The target is a bacterial toxin, or possibly one domain of it. The site is a mostly helical surface where hydrophobic side chains lie among charged ones, and the binder is a nanobody.

Target sequence: MSDYRLIISPAARNDLKDIYQFGLRNWGASQSLRYLENLKERFWALTEQPLIGIERFELLPGMRSLPVESHIVFYQVRSKQIEIIRVLHGRQDPNRHIIK

Starting nanobody: QVQLQESGGGLVQAGGSLRLSCTYSGQTLSNYDAGWFRQAPGKERETVATIRLRGRIPQYADAVKGRFTISRDNAKDTVYLEMNSLKPEDTAVYYCASSNVLQFLYGELNWGQGTQVTVSS

Predicted starting complex, target first:
Amino acid sequence: MSDYRLIISPAARNDLKDIYQFGLRNWGASQSLRYLENLKERFWALTEQPLIGIERFELLPGMRSLPVESHIVFYQVRSKQIEIIRVLHGRQDPNRHIIK
Amino acid sequence: QVQLQESGGGLVQAGGSLRLSCTYSGQTLSNYDAGWFRQAPGKERETVATIRLRGRIPQYADAVKGRFTISRDNAKDTVYLEMNSLKPEDTAVYYCASSNVLQFLYGELNWGQGTQVTVSS
């Protein structure tokens, strides 16, 4: 098994709920669920390759980002743990949305 | 609402084999990630094997790697656990569990009732 545990922060869960609701209104259920499935699979891929994202040490220690579709996944790598911190639209400013 | 029903547990001698089945009803398996978990007396429930919806390589706990095989048959809405070279320490109640992407979003799992596996020495 992967050595890394996947954790989704409360803020990231809210981001995902907002993404689902936006997609439901604008694309319908089928595409919205497919989009969430793609995000979920990328989260699990991070547990296999934790360092694949771009280093974002200016935001938080151990922070990395990975673009997925129209969003950027911000995550922290810790001992045996990947924590998804935020899932922000590519047009959003991470400095305004990530609590340091 | 999906319901899960395990079958195939029982008593087996060490070195033997069992095949567990988990049948889905109410919804199709094709929308779910699936896994097998186990709980031995006095111990916490632990992951045994998982298989994700997107058809990626199954994941196994170190203790069962090379001996157990998880598979899914979406046409029959069934997930299997083939258990070979069984050891007394494999004795536990085995549970199947699943989640779709919305349940993943909320950190939720569907659980079966469990099936007892007892491996005698």
């Amino acid at each position: 098994m992967s050595d890394y545990r996947l954790i989704i922060s409360p803020a990231a869960r809210n981001d995902l709920k907002d993404i689902y609701q936006f997609g439901l209104r604008n694309w319908g259920a089928s595409q919205s669920l497919r989009y969430l499935e793609n995000l979920k699979e990328r989260f699990w891929a991070l547990t296999e390759q934790p360092l694949i994202g771009i280093e974002r040490f200016e935001l938080l220690p151990g922070m990395r980002s990975l673009p997925v579709e129209s969003h950027i996944v911000f995550y922290q790598v810790r001992s045996k743990q990947i924590e998804i911190i935020r899932v922000l639209h590519g047009r959003q400013d991470p400095n305004r949305h990530i609590i340091k | 609402q999906v319901q899960l029903q395990e079958s195939g547990g029982g008593l087996v001698q060490a070195g033997g084999s069992l095949r567990l089945s988990c049948t889905y009803s109410g919804q199709t398996l094709s929308n779910y990630d699936a896994g097998w978990f186990r709980q031995a007396p006095g111990k916490e429930r632990e992951t045994v094997a998982t298989i994700r919806l997107r058809g990626r390589i199954p994941q196994y706990a170190d203790a069962v790697k090379g001996r157990f095989t998880i598979s899914r048959d979406n046409a029959k809405d069934t997930v299997y656990l083939e258990m070979n070279s069984l050891k007394p320490e494999d004795t536990a109640v085995y549970y199947c569990a699943s989640s779709n992407v919305l349940q993943f979003l909320y950190g939720e799992l569907n659980w079966g009732q469990g099936t007892q596996v007892t491996v005698s020495s």

All structures and verdicts here come from computation, and no affinity has been measured. Residues are numbered sequentially along each chain, not by an antibody scheme.

In the starting model, the binder's CDR3 loop lies against target residues including L16, Y20, L33, L36 and F43, while CDR1 and CDR2 meet the region around the target's E37, K40 and E41. Each candidate is made from, and compared with, the best design so far, called the incumbent.

## Candidate 1: position 104

What verdict would you give F to S at position 104, in CDR3?

Result: Unfavourable; predicted binding goes down. The binder's F104 rests against the target's L6, I8, K40, F43 and W44. Serine keeps only the backbone hydrogen bond to target R13, the pose shifts, and binder L105 loses its own bond to R13. Serine is probably too short to offer anything in place of the ring. The mutation is dropped.

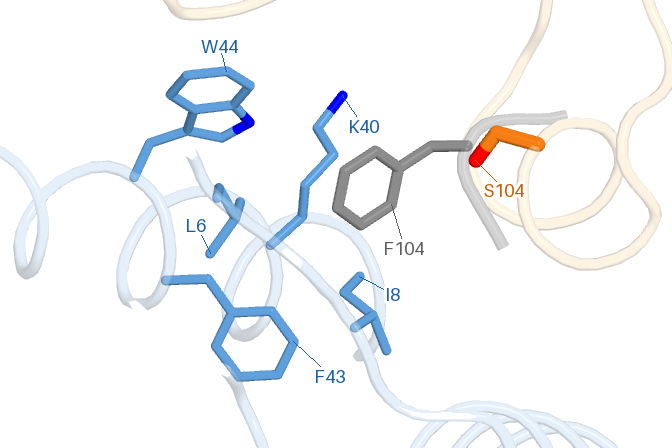
F to S at position 104, with the old side chain gray, the new one orange, and target L6, I8, K40, F43 and W44 blue. Here and below, any dashes link polar atoms that lie close in one sampled model; the discussion ignores those that don't recur across predictions.

## Candidate 2: position 107

Would G to Q at position 107, in CDR3, hurt how this binder sticks?

Result: No, the model expects no real effect. Glycine only grazes the target's R13, whereas glutamine settles against it. Meanwhile binder F104 loses touch with target L6 and F43, which may offset the gain. The incumbent stays.

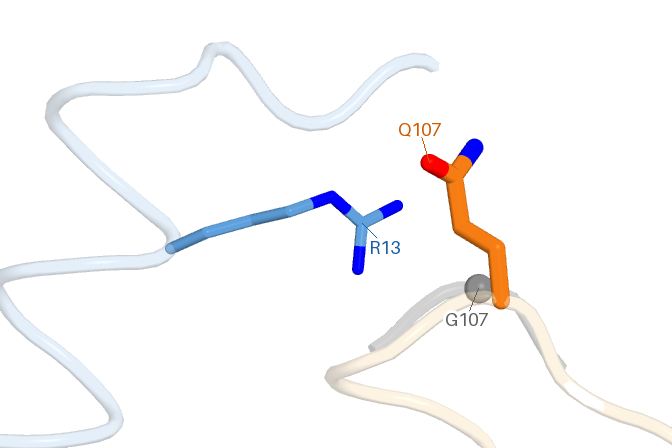
G to Q at position 107, beside target R13.

## Candidate 3: positions 54, 101 and 104

How would you characterise the combined effect of R to K at position 54, V to S at position 101 and F to V at position 104?

Result: Strongly unfavourable; predicted binding suffers greatly. In the incumbent, R54 of CDR2 lies along target E37 and E41, while in CDR3, V101 covers target L33 and L36 and F104 occupies a largely hydrophobic patch. The candidate cannot be placed reliably, so its contacts are unknown. Lost hydrophobic bulk is a plausible cause, but no single mutation can be blamed. All are discarded.

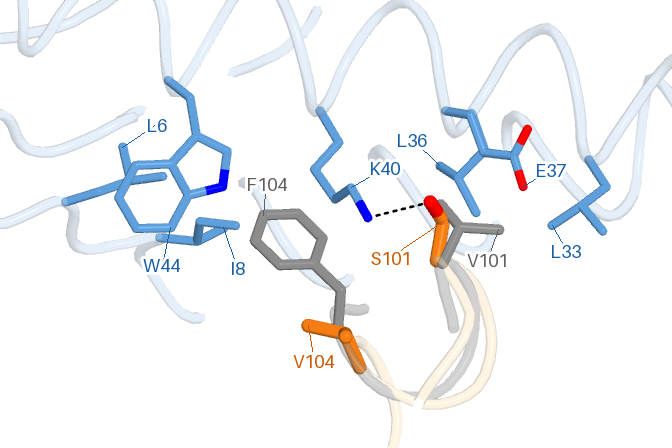
V to S at position 101 and F to V at position 104, with target L6, I8, L33, L36, E37, K40 and W44.

## Candidate 4: position 102

Does binding get worse or better with L to H at position 102, in CDR3?

Result: Worse, the model predicts. Leucine touches the target's Y20 and L33, but histidine keeps only Y20, and the neighbouring binder residues F104 and L105 alter their contacts. A polar ring seems a poorer partner for target L33 than a nonpolar chain. Leucine stays.

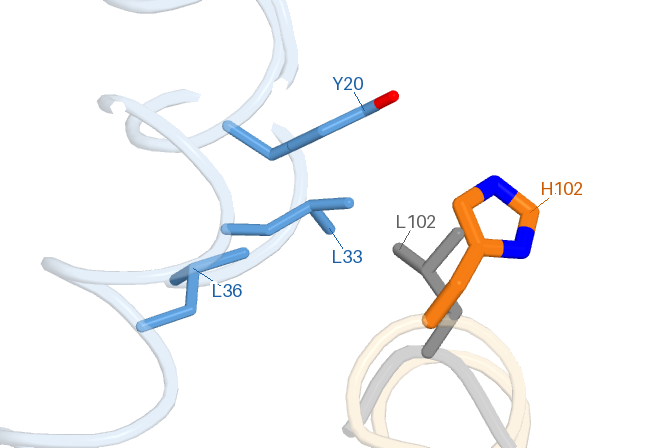
L to H at position 102, with target Y20, L33 and L36.

## Candidate 5: position 55

Does G to S at position 55, in CDR2, hurt binding?

Result: No, predicted binding is essentially unchanged. Glycine has no lasting contact, and serine merely brushes the target's E41. Binder V101 also picks up target E37, without evident benefit. The incumbent stands.

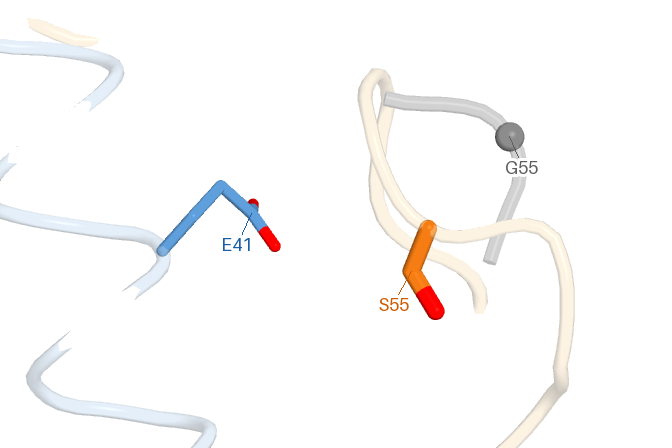
G to S at position 55, near target E41.

## Candidate 6: position 33

What is your verdict on D to E at position 33, in CDR1?

Result: Unfavourable; computed binding goes down. Aspartate forms a salt bridge with target K40, close to the like charges of target E37 and E41. Glutamate keeps the bridge and remains near E41. Elsewhere, target D3 gains a salt bridge with binder K65 but also comes near the negative binder D62. These mixed changes do not clearly explain the loss. Aspartate is retained.

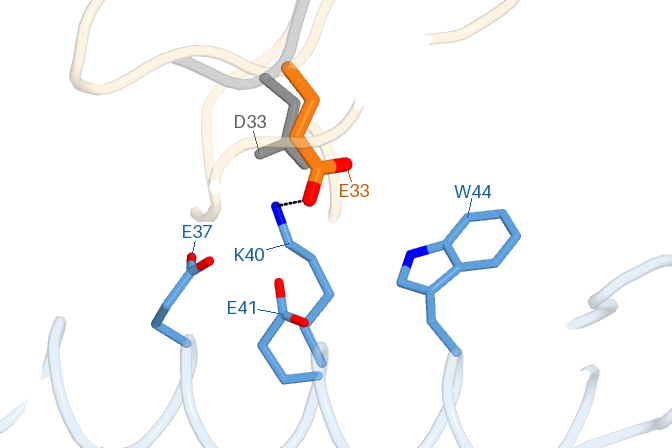
D to E at position 33, with target E37, K40, E41 and W44.

## Candidate 7: positions 52, 102 and 106

Would R to T at position 52, L to I at position 102 and Y to D at position 106 together weaken the binder's hold?

Result: Yes, they are predicted to hurt. In CDR2, threonine still touches target W44 but replaces arginine's salt bridge to target E41 with a hydrogen bond and packing. In CDR3, isoleucine keeps leucine's partners, and aspartate trades packing against target K17 for a salt bridge. Binder V101 and F104 also lose some hydrophobic contact. The new bridge apparently cannot cover the losses, though the mutations cannot be judged separately. None is kept.

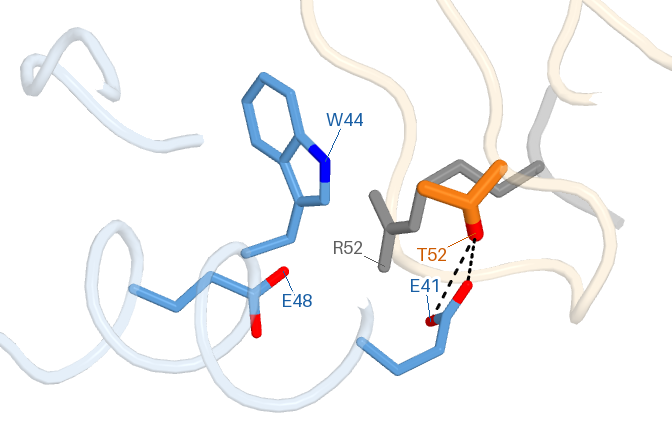
R to T at position 52, with target E41, W44 and E48.

## Candidate 8: position 104

How would you characterise the effect of F to Q at position 104?

Result: Neutral; modelled binding is about the same. The ring's contacts and the backbone bond to target R13 disappear, the pose shifts, and glutamine hydrogen-bonds to target K40. Its reach may allow compensation that serine cannot provide, but the contacts do not fully explain the tolerance. Phenylalanine stays.

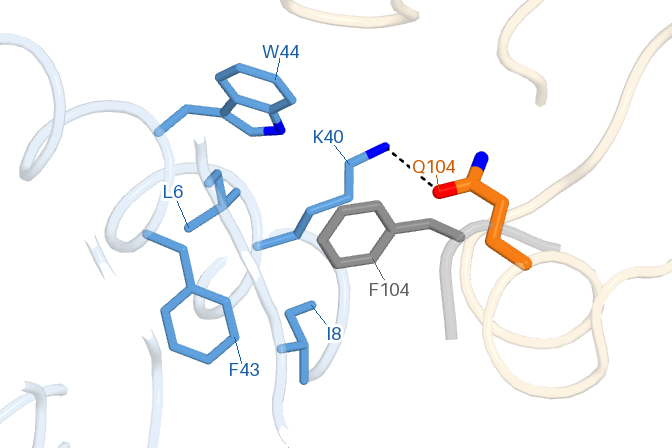
F to Q at position 104, with target L6, I8, K40, F43 and W44.

## Candidate 9: position 53

Is binding worse or better with L to H at position 53, in CDR2?

Result: Better, by prediction. Leucine hardly reaches the target's E37, while histidine lies against it and forms a hydrogen bond. Binder V101 gains contact with E37 too. A hydrogen-bond donor plausibly suits this carboxylate better than a hydrocarbon does. This candidate becomes the incumbent.

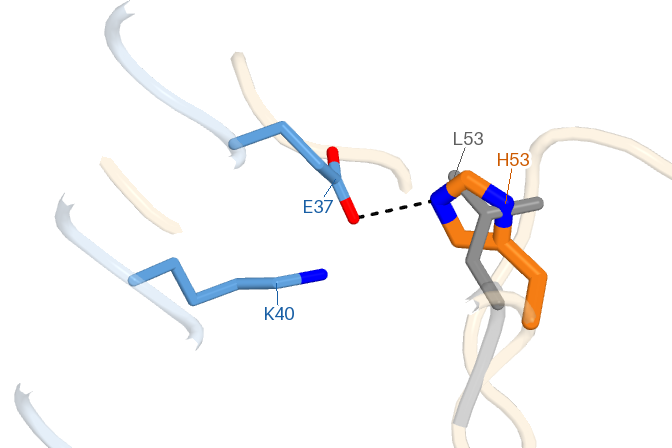
L to H at position 53, with target E37 and K40.

## Candidate 10: positions 58, 104 and 107

Does combining P to T at position 58, F to W at position 104 and G to Q at position 107 hurt binding?

Result: No, it is predicted to help. Tryptophan keeps the incumbent's contacts with target I8, R13, K40 and F43 and adds L16, while glutamine leans on target R13. Position 58, in CDR2, has no stable contact before or after, but binder I57 now meets target W44 and E48, and binder Q59 hydrogen-bonds to the backbone of target Y4. Binder R52 loses its salt bridge, and V101 loses target L33.

The larger ring may fill the hydrophobic patch better, and removing proline may let CDR2 settle differently, but neither effect is isolated. All three mutations are carried forward.

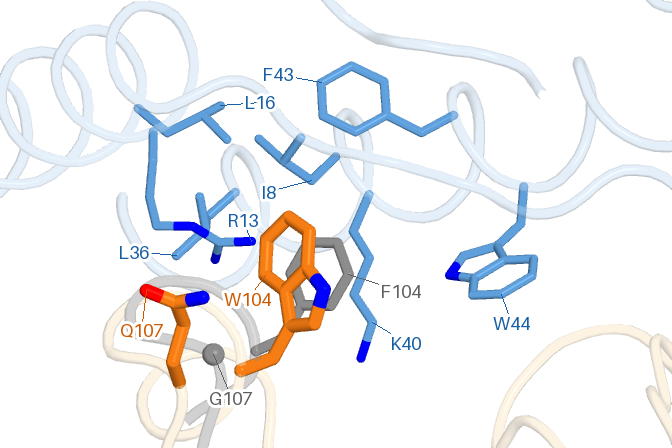
F to W at position 104 and G to Q at position 107, with target I8, R13, L16, L36, K40, F43 and W44.

## Candidate 11: position 58

What verdict fits T to S at position 58?

Result: Neutral; predicted binding is flat. Threonine has no regular partner, and serine only skims the target's M1. Binder R52 regains its salt bridge to target E41 as binder I57 loses target W44, perhaps an even trade. Threonine remains.

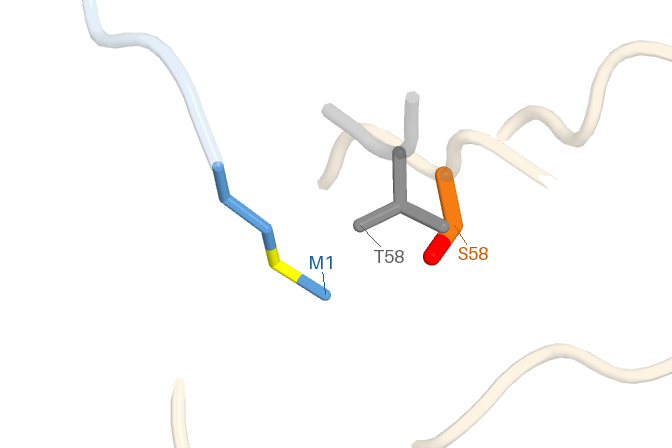
T to S at position 58, near target M1.

## Candidate 12: position 106

Would Y to F at position 106 hurt how the binder sticks?

Result: No, no real effect is expected. Either ring rests against the target's K17, suggesting that tyrosine's hydroxyl contributes little. The incumbent keeps tyrosine.

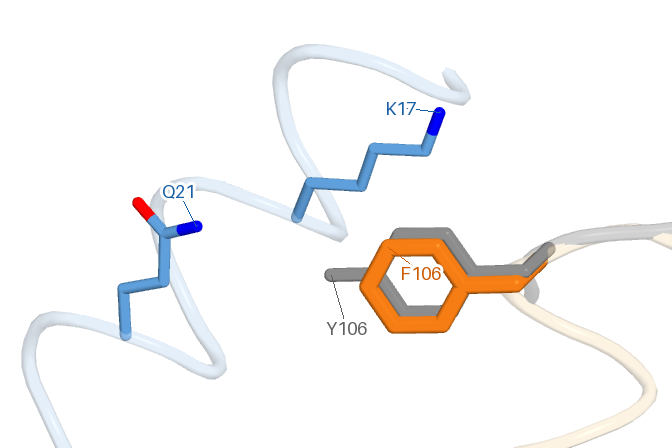
Y to F at position 106, with target K17 and Q21.

## Candidate 13: position 55

How would you characterise G to S at position 55 on the present incumbent?

Result: Favourable; predicted binding improves. Glycine now sits just within reach of target E41, and serine hydrogen-bonds to it through both backbone and side chain. The same mutation is neutral in candidate 5, so the mutations adopted since have probably positioned CDR2 to use the hydroxyl. Serine joins the incumbent.

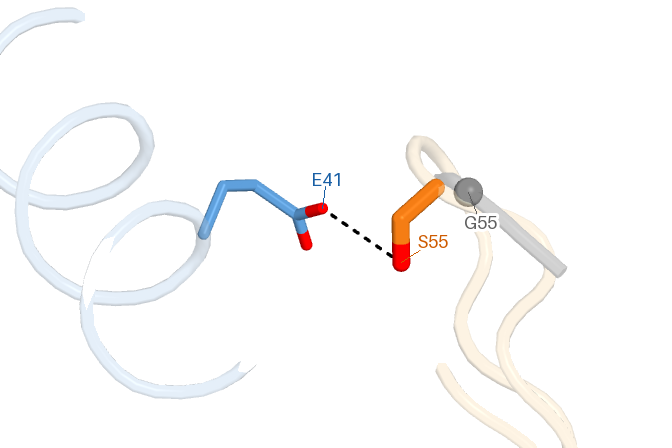
G to S at position 55, beside target E41.

## Candidate 14: positions 52, 102 and 106

Does binding get worse or better with R to Y at position 52, L to M at position 102 and Y to R at position 106?

Result: Worse, according to the model. Binder Y52 still meets target W44, and M102 still meets target Y20 and L33. Binder R106, however, loses tyrosine's contact with target K17, possibly because both are positively charged. That is the visible loss, although the other mutations may contribute. The incumbent is unchanged.

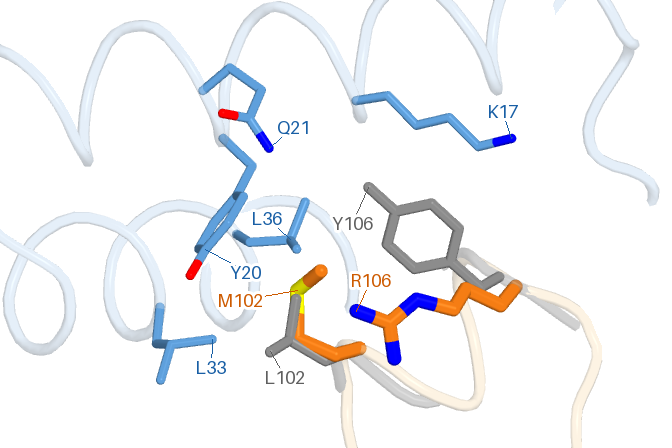
L to M at position 102 and Y to R at position 106, with target K17, Y20, Q21, L33 and L36.

## Candidate 15: position 55

Does S to D at position 55 hurt binding?

Result: Yes, it lowers predicted binding. Serine's hydrogen bonds to target E41 vanish, and aspartate finds no steady partner, probably because the carboxylates repel. Binder I57 loses target W44 and E48, and binder Q59 loses its bond to target Y4. A new salt bridge from binder R54 to E41 appears insufficient to compensate. Serine stays.

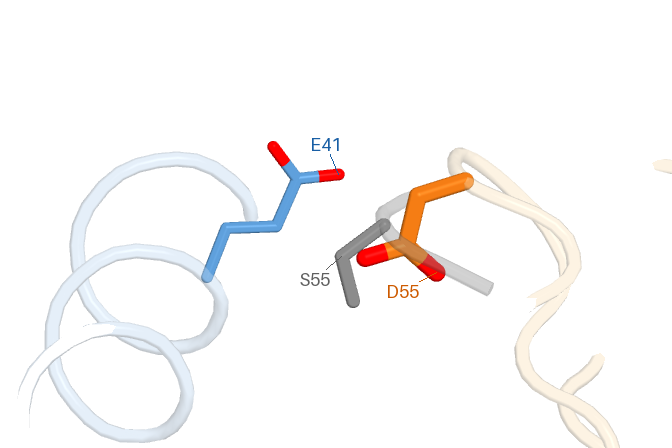
S to D at position 55, with target E41.

## Candidate 16: position 54

What verdict would you give R to K at position 54 alone?

Result: Neutral; computed binding is flat. Arginine lies along target E37 and E41 and hydrogen-bonds to target N38, whereas lysine keeps only E41. The extra contacts seem dispensable, at least while a long, positive side chain remains. The incumbent retains arginine.

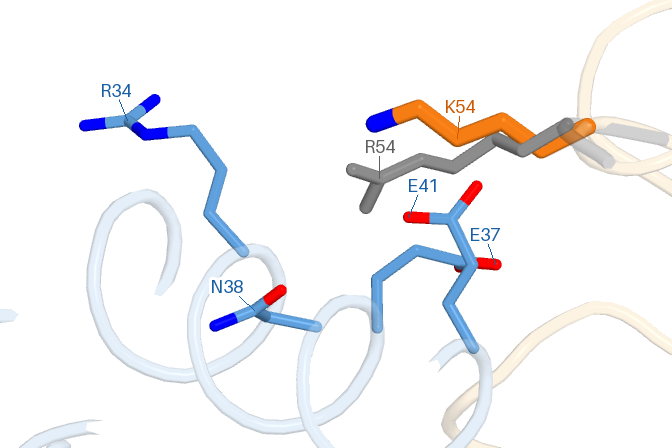
R to K at position 54, with target R34, E37, N38 and E41.

## Candidate 17: position 104

Would W to Q at position 104 loosen the binder's hold?

Result: Yes, it is predicted to hurt. Tryptophan nestles among target I8, L16, L36, K40 and F43, while glutamine keeps only the backbone bond to target R13. Binder D33 also loses its salt bridge to K40. Unlike in candidate 8, glutamine replaces a larger ring and makes no hydrogen bond to K40, which may explain the different outcome. Tryptophan is kept.

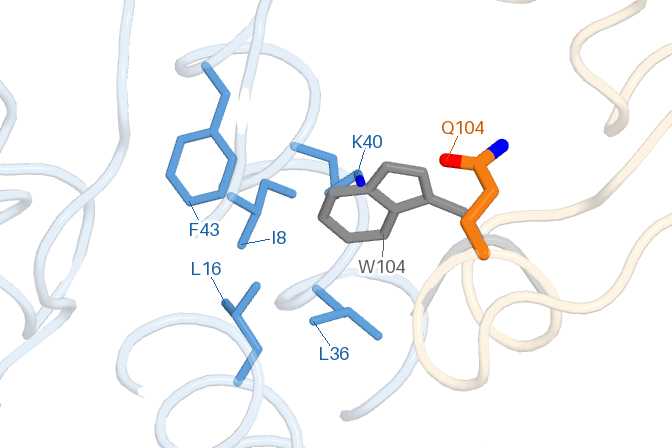
W to Q at position 104, with target I8, L16, L36, K40 and F43.

## What the predictions favour

The best design is candidate 13, which differs from the start by H53, S55, T58, W104 and Q107. Its predicted binding is far better than the starting nanobody's, and its interface is modelled with confidence.

Final sequence: QVQLQESGGGLVQAGGSLRLSCTYSGQTLSNYDAGWFRQAPGKERETVATIRHRSRITQYADAVKGRFTISRDNAKDTVYLEMNSLKPEDTAVYYCASSNVLQWLYQELNWGQGTQVTVSS

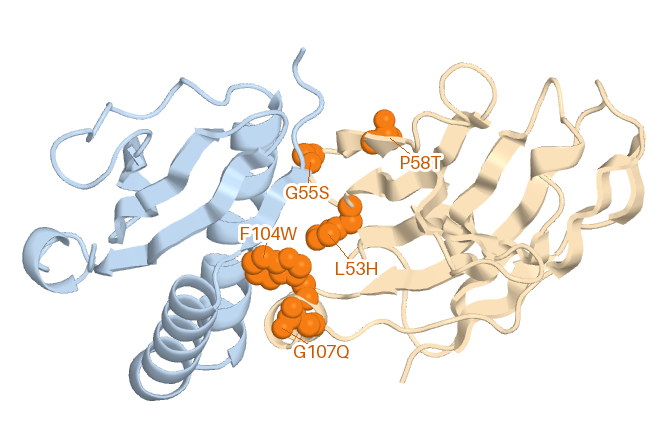
The final complex, with the target pale blue, the binder pale orange and the side chains that differ from the start as orange spheres.

In CDR3, the predictions favour hydrophobic coverage: a large aromatic at position 104 against target I8, L16, L36, K40 and F43, supported by the binder's nonpolar V101, L102 and L105. At position 106, either tyrosine or phenylalanine suits target K17.

In CDR2, they favour hydrogen-bond donors facing the target's acids, with histidine at 53 for E37 and serine at 55 for E41, the latter helping only in the later background. Position 54 accepts arginine or lysine, and 58 threonine or serine. Binder R52, I57 and Q59 cover target W44, while in CDR1 aspartate at 33 is preferred to glutamate opposite target K40.

The predictions argue against aspartate at 55, histidine at 102, and replacing the ring at 104 with a polar side chain, which is neutral at best. Charged residues at 106 also merit caution, though they appear only alongside other mutations.